NapD is a small bacterial chaperone that assists the maturation of periplasmic nitrate reductase. The target here is a NapD from Gammaproteobacteria, or possibly one domain of it, and the binder is a 126-residue nanobody.

Target sequence: MAICSLIVQANPQCLDTVKESLGAMKGVEVHAHNEQGKMVVSIDHPSRTYCSQAMSDMTQIQGVMSTSLVYEYQEDLEPGFASK

Starting nanobody: QVQLQESGGGLVAAGGSLRLSCAASGNLFSIPTVGWYRQAPGKERELVASITRYEVTNYADSVKGRFTISRDNAKNTVYLAMASLKPEDTAVYYCAASRRPAFPHYPLKESDYKYWGQGTQVTVSS

The site takes in the target's helical residues E20, S21, A24, Y50, Q53, D57, M58 and Q60, and its loop residues M25, K26, I61 and Q62. All structures and binding outcomes here are computed, not measured.

Each variant is made from the parent, the best design so far, and compared with it. The first parent is the starting nanobody, which has no reliable modelled position on the target. Edits are always to the binder, whose residues are numbered sequentially and not by an antibody scheme.

## Variant 1: positions 54, 103 and 104

Changing Y to D at position 54 in CDR2, with F to L at 103 and P to L at 104 in CDR3, gives a poorer predicted binder. The edits remove aromatic rings and a backbone-stiffening proline. Neither design docks convincingly, so contacts cannot explain the loss, and the parent stays.

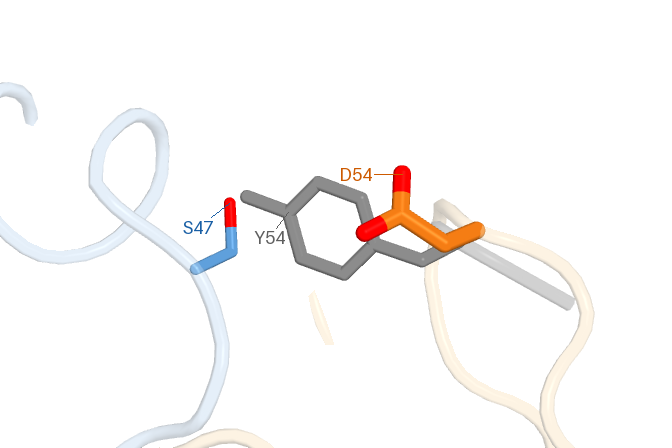
Y to D at position 54 near the target's S47, with the old binder laid onto the new pose; the old side chain is gray, the new one orange and the target blue. Dashes in these pictures mark polar contacts in a single prediction; a bond that most other predictions lack is treated as absent in the text.

## Variant 2: position 106

With Y to R at position 106 in CDR3, the variant is neither a better nor a poorer predicted binder. Trading an aromatic ring for a flexible, positive side chain leaves the placement just as uncertain. The edit is dropped.

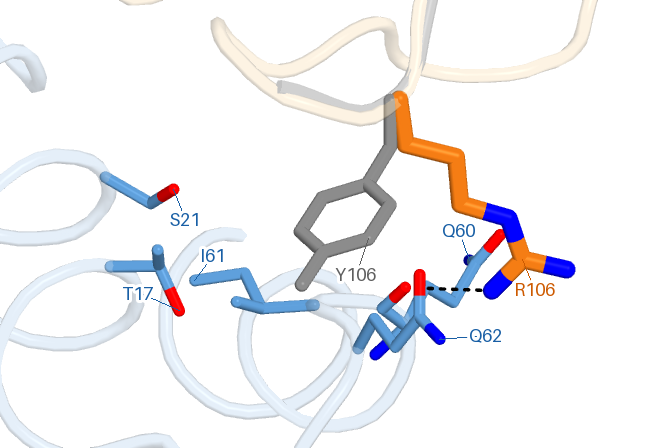
Y to R at position 106, with the target's T17, S21, Q60, I61 and Q62.

## Variant 3: position 103

F to I at position 103, made alone, yields a poorer predicted binder. Isoleucine is still hydrophobic but is smaller and branches near the backbone. The ring may therefore matter, although there is no dependable pose to show why. F103 stays.

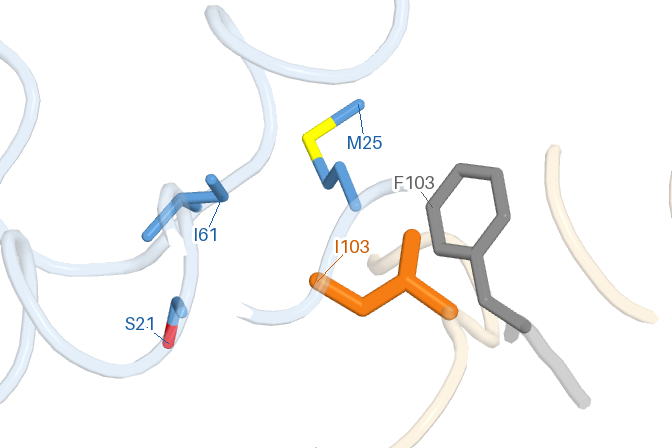
F to I at position 103 near the target's S21, M25 and I61, with the old binder laid onto the new pose.

## Variant 4: position 101

The edit P to N at position 101 in CDR3 makes a better predicted binder, and the nanobody now settles into a defined pose. N101 rests against the target's D57 and hydrogen-bonds to D57 and Q60, while its backbone also bonds to Q60. Proline restricts the backbone and has no amide hydrogen to donate, so its removal may matter as much as the new side chain. This variant becomes the parent.

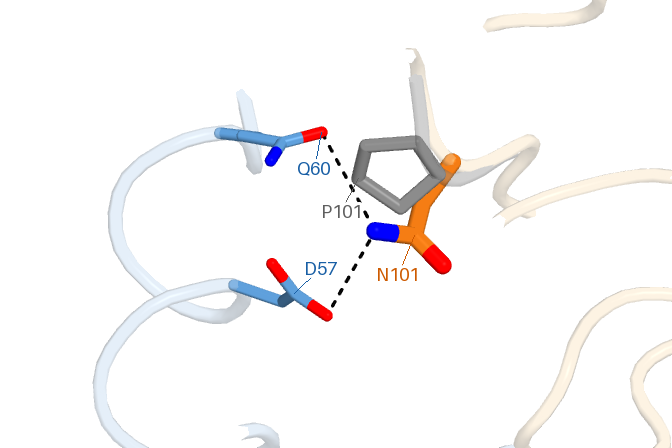
P to N at position 101, with the target's D57 and Q60.

## Variant 5: position 103

F to Y at position 103 leaves an equally good predicted binder. Both rings lie against the target's S21, M25 and I61. Tyrosine adds a hydrogen bond to the backbone of the target's D57, and the binder's Y54 picks up contact with the target's Q53. The hydroxyl is accommodated without a clear benefit, and the parent is unchanged.

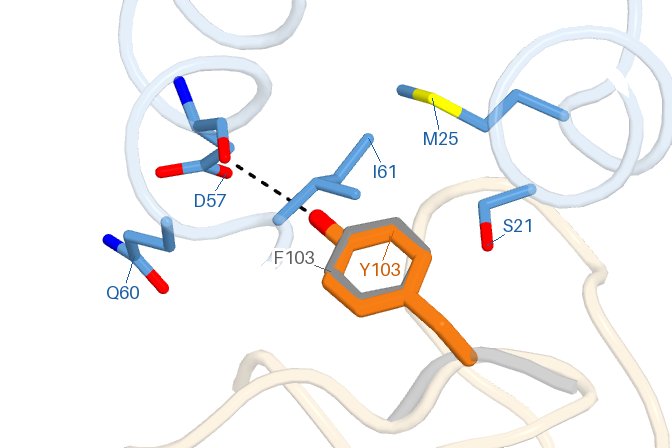
F to Y at position 103, with the target's S21, M25, D57, Q60 and I61.

## Variant 6: position 53

After R to K at position 53 in CDR2, the variant is about as good a predicted binder as its parent. Lysine preserves the positive charge and the salt bridge to the target's D57. Both this position and the binder's F29 lose contact with the target's Q53, apparently at little cost. R53 is retained.

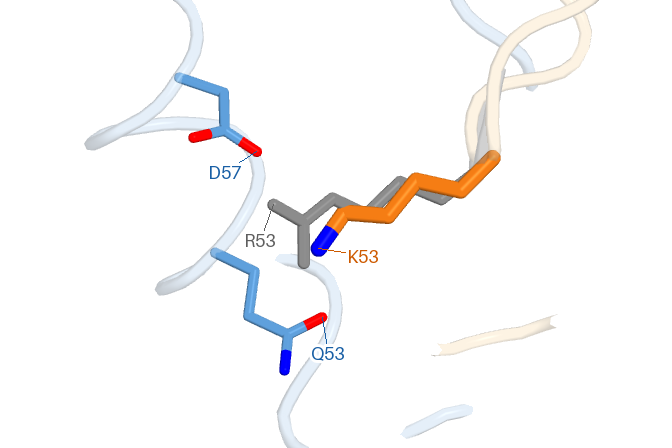
R to K at position 53, with the target's Q53 and D57.

## Variant 7: positions 53 and 104

R to Y at position 53 together with P to I at 104 produces a comparable predicted binder. The binder's Y53 gives up the salt bridge to D57 and contact with Q53, leaning instead on the target's Y50. I104 covers the target's S21 and A24, as proline does, and also reaches E20.

Elsewhere, the binder's Y54 meets the target's Q53 and Y106 hydrogen-bonds to Q62, while F29 leaves the target's Y50 and Q53 and F103 leaves S21. Either the salt bridge is dispensable or the gains offset the losses. Neither edit is kept.

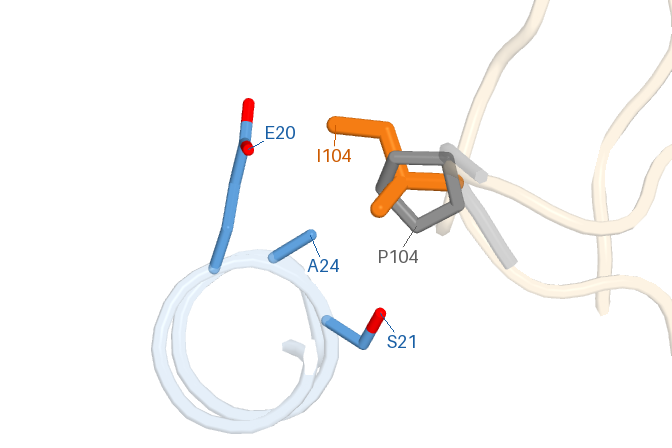
P to I at position 104, with the target's E20, S21 and A24.

## Variant 8: positions 54 and 55

Y to V at position 54 and E to L at 55, both in CDR2, make a far poorer predicted binder. In the parent, Y54 touches the target's M25, Y50, A54 and D57, and hydrogen-bonds to D57 and the backbone of Q53 and A54. Its own backbone pairs with that of the target's K26, whose side chain forms a salt bridge with the binder's E55.

Valine and leucine can supply neither side-chain hydrogen bonds nor charge, and the variant has no trustworthy pose. Either edit could be responsible, and both are discarded.

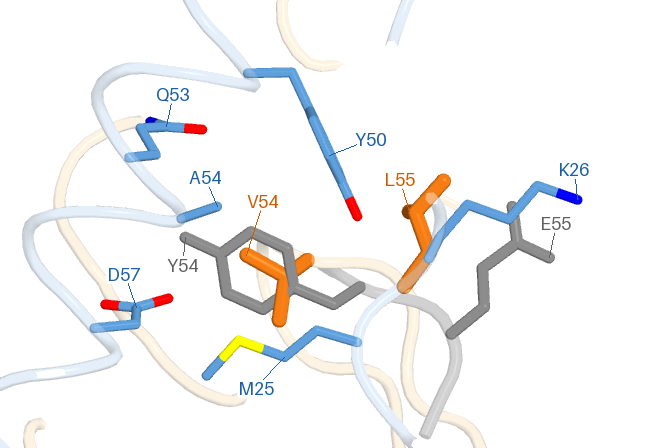
Y to V at position 54 and E to L at 55, with the target's M25, K26, Y50, Q53, A54 and D57.

## Variant 9: position 105

Swapping H to Y at position 105 in CDR3 gives neither a better nor a poorer predicted binder. Each residue sits against the target's T17 and E20 and hydrogen-bonds to E20. Both offer a ring bearing a donor, which probably makes them interchangeable here. The parent keeps H105.

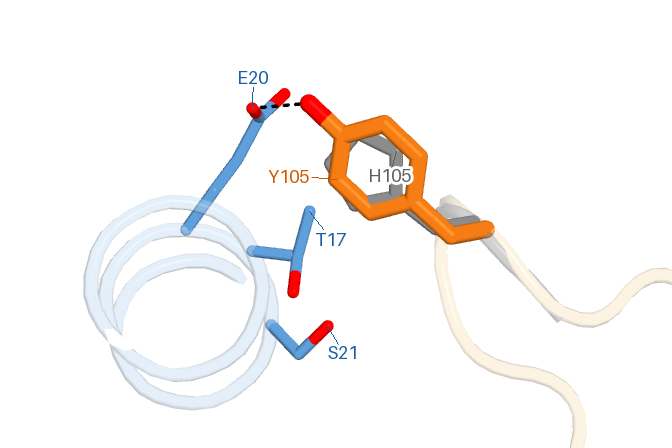
H to Y at position 105, with the target's T17, E20 and S21.

## Variant 10: position 54

With Y to S at position 54, the nanobody is a better predicted binder. Serine keeps the contacts with the target's M25 and Y50 and the backbone pairing with K26, but loses all of tyrosine's interactions with Q53, A54 and D57. The contacts alone do not explain the gain. One possibility is that the large ring crowds this spot and a small side chain lets CDR2 sit more comfortably. S54 is carried forward.

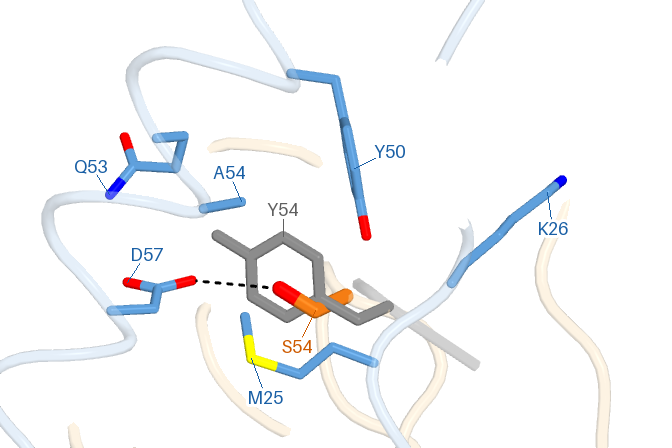
Y to S at position 54, with the target's M25, K26, Y50, Q53, A54 and D57.

## Variant 11: positions 53, 103 and 106

Combining R to P at position 53, F to I at 103 and Y to F at 106 results in a far poorer predicted binder. In the parent, R53 touches the target's Q53 and pairs with D57, F103 lies against S21, Q60 and I61, and Y106 against Q62. The variant no longer docks reliably.

Proline removes a charge and may distort CDR2, and isoleucine at 103 was already unfavorable in variant 3. The damage cannot be assigned to one edit, and none is kept.

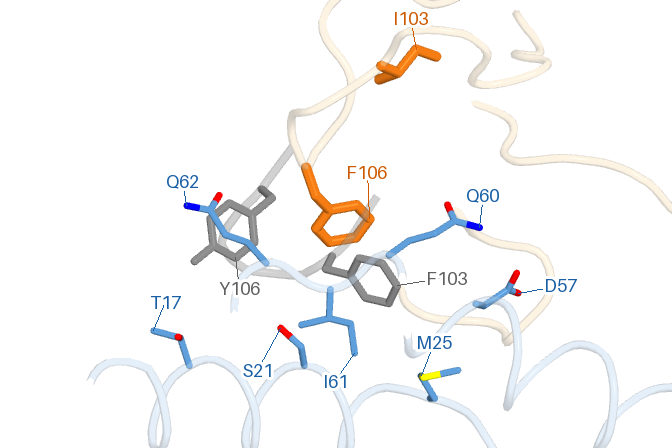
F to I at position 103 and Y to F at 106, with the variant laid onto the parent's pose near the target's T17, S21, M25, D57, Q60, I61 and Q62.

## Variant 12: positions 52, 101 and 103

T to S at position 52 in CDR2, N to I at 101 and F to Y at 103 together give a better predicted binder. Position 52 makes no lasting target contact before or after. I101 cannot form asparagine's side-chain hydrogen bonds, but it still rests on the target's D57 and Q60 and bonds to Q60 through its backbone. Y103 keeps the contacts with S21, Q60 and I61, adds M25, and hydrogen-bonds to the backbone of D57.

Position 101 thus seems not to need a polar side chain. Y103 made no difference in an earlier parent, and the credit here cannot be divided. All three edits enter the parent.

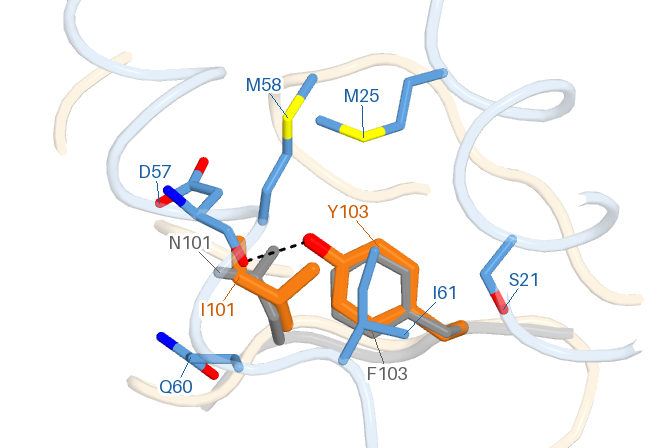
F to Y at position 103 and N to I at 101, with the target's S21, M25, D57, M58, Q60 and I61.

## Variant 13: positions 29 and 111

The variant with F to L at position 29 in CDR1 and S to E at 111 in CDR3 is a much poorer predicted binder. F29 lies against the target's Y50 and Q53, whereas the smaller leucine only grazes T49 and Q53. Position 111 has no steady contact with either side chain. The lost ring is the likelier cause, though this pair does not isolate it. The parent stands.

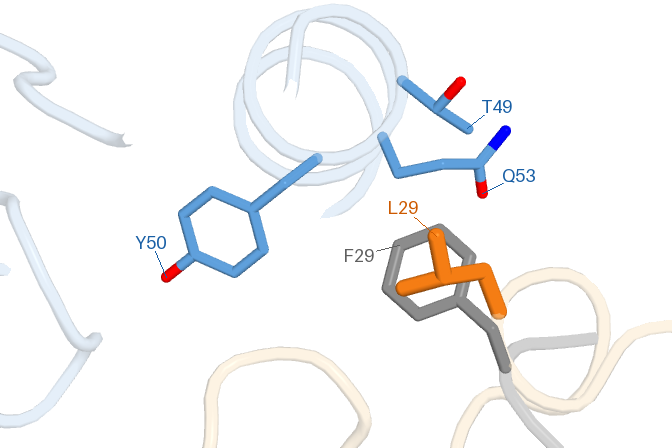
F to L at position 29, with the target's T49, Y50 and Q53.

## Variant 14: position 54

S to G at position 54 makes a far poorer predicted binder. The backbone pairing with the target's K26 survives, but the contacts with M25 and Y50 vanish, and a new touch between the binder's P104 and the target's E20 does not compensate. Glycine probably leaves a gap and loosens the loop. Since serine also beats tyrosine, this spot seems to suit a small side chain better than a large one or none. S54 stays.

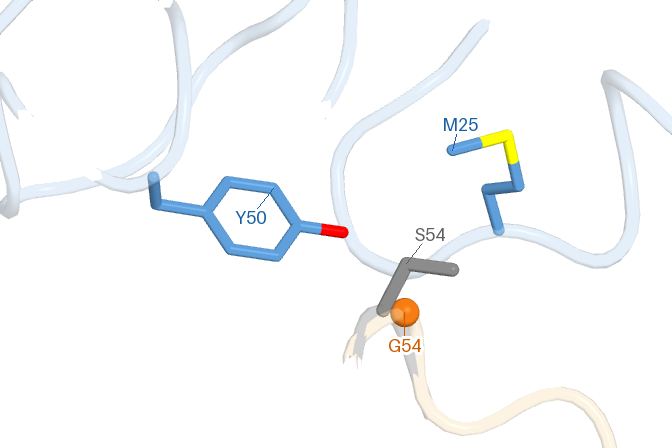
S to G at position 54, with the target's M25 and Y50.

## Variant 15: position 99

Changing R to Y at position 99 in CDR3 leaves a similar predicted binder. Neither residue holds a steady contact with the target, which fits the indifference to losing a positive charge. The edit is not adopted.

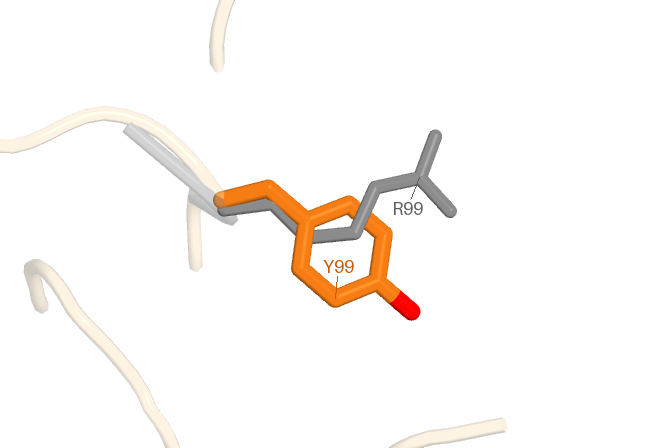
R to Y at position 99, with no target residue close enough to be drawn.

## Variant 16: position 111

S to E at position 111, on its own, gives a predicted binder on a par with the parent. Neither side chain engages the target, and S111 is kept. Because this edit is harmless in the same parent, the loss in variant 13 points to leucine replacing F29.

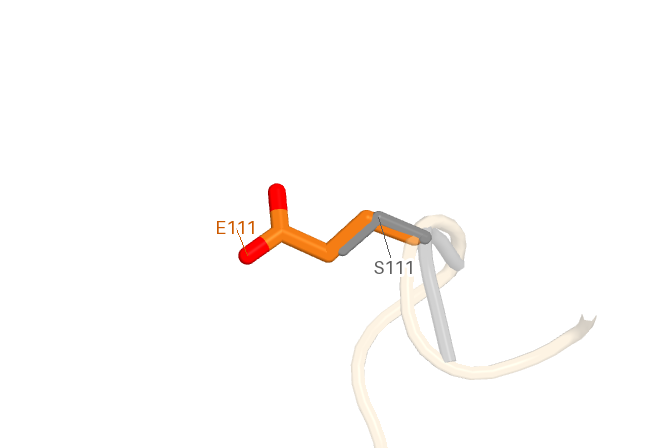
S to E at position 111, with no target residue close enough to be drawn.

## Variant 17: positions 29, 54 and 106

F to L at position 29, S to G at 54 and Y to I at 106 add up to a far poorer predicted binder. L29 touches the target's T49 in place of Y50 and Q53. G54 keeps only its backbone pairing with K26, and I106 loses tyrosine's contact with Q62. The binder's R53 gains the target's Y50, but Y103 slips off M25 and H105 no longer rests on T17 and E20.

Glycine at 54 is very costly alone and leucine at 29 is already suspect, so little can be concluded about position 106. The parent remains.

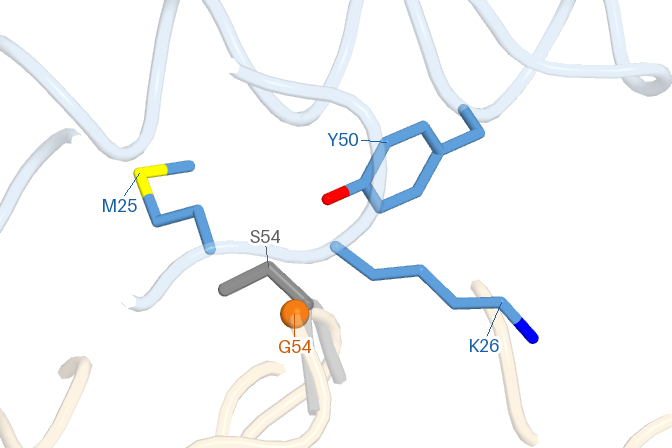
S to G at position 54, with the target's M25, K26 and Y50.

## Variant 18: positions 99 and 102

Pairing R to Y at position 99 with A to P at 102, both in CDR3, yields a better predicted binder. Y99 now makes a backbone hydrogen bond to the target's Q60, while position 102 has no steady contact in either design. The binder's P104 gains the target's E20, F29 loses Y50, and H105 stops pressing against T17 and E20.

Y99 alone changed nothing, so the gain seems to need the proline, by itself or in combination. It may stiffen CDR3 in a shape that suits the site. Both edits are carried forward.

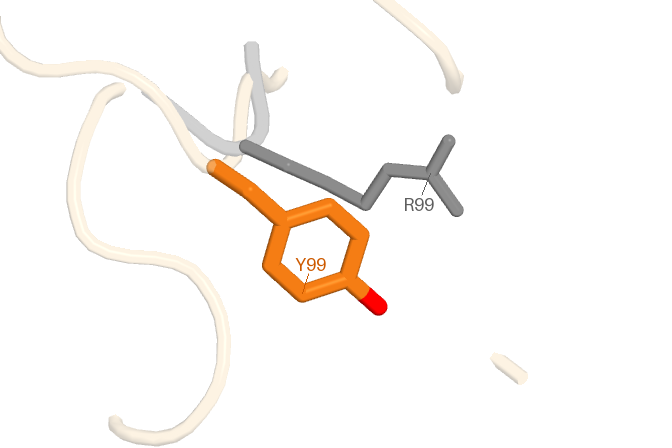
R to Y at position 99, with no target residue close enough to be drawn.

## Variant 19: position 55

E to T at position 55 gives a much poorer predicted binder. E55 lies along the target's K26 and forms a salt bridge with it. Threonine is shorter and uncharged, and the variant loses its defined pose. Variant 8, which also removed this glutamate, fared similarly, suggesting that the charge pair anchors CDR2. E55 stays.

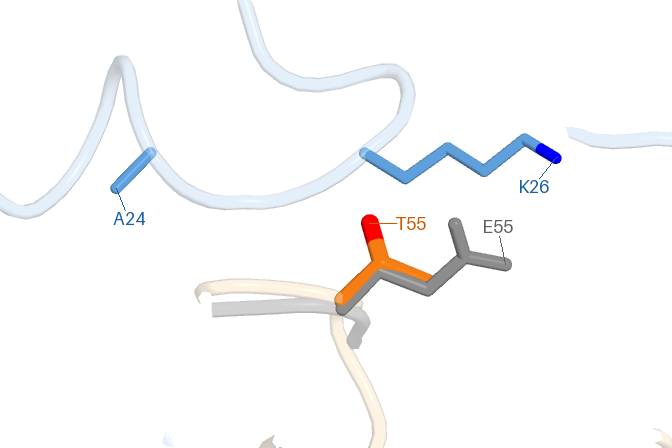
E to T at position 55, with the variant laid onto the parent's pose near the target's A24 and K26.

## The design and its site

The best design overall is variant 18, a far better predicted binder than the start, with a confidently modelled interface. It carries S52, S54, Y99, I101, P102 and Y103.

Final sequence: QVQLQESGGGLVAAGGSLRLSCAASGNLFSIPTVGWYRQAPGKERELVASISRSEVTNYADSVKGRFTISRDNAKNTVYLAMASLKPEDTAVYYCAASYRIPYPHYPLKESDYKYWGQGTQVTVSS

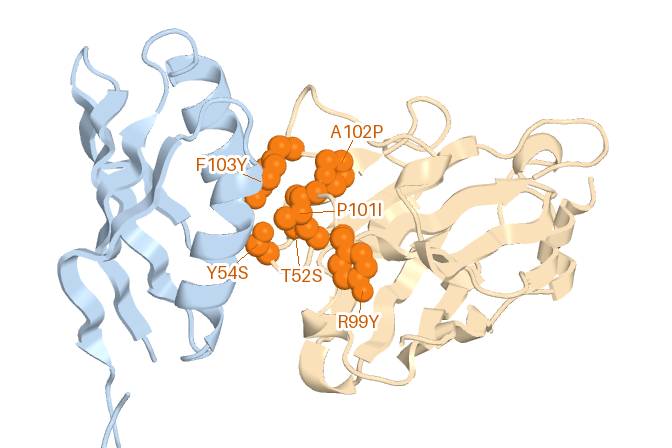
The whole final complex, with the target pale blue, the binder pale orange and the side chains that differ from the start as orange spheres.

In CDR2, the predictions favor a glutamate at 55 to pair with the target's K26, and a small serine at 54 to fit against M25 and Y50 while its backbone bonds to K26. The binder's V56, never varied, covers the target's A24 and M25. R53 pairs with the target's D57, but lysine serves equally well and the charge may not be essential.

In CDR3, they favor an aromatic ring at 103 over the target's S21, M25, Q60 and I61. Position 101 accepts asparagine or isoleucine, each touching D57 and bonding to Q60 through its backbone. Proline at 102 is favored alongside Y99, probably for loop shape. Along the edge, the binder's P104 covers the target's E20, S21 and A24, histidine or tyrosine at 105 bonds to E20, and Y106 meets Q62.

The predictions argue against removing the charge at 55, placing glycine or a bulky tyrosine at 54, keeping proline at 101, or trading the rings at 103 and 29 for aliphatic side chains. They also show that extra contacts are no guarantee of a better predicted binder, since fit and backbone shape appear to count as much.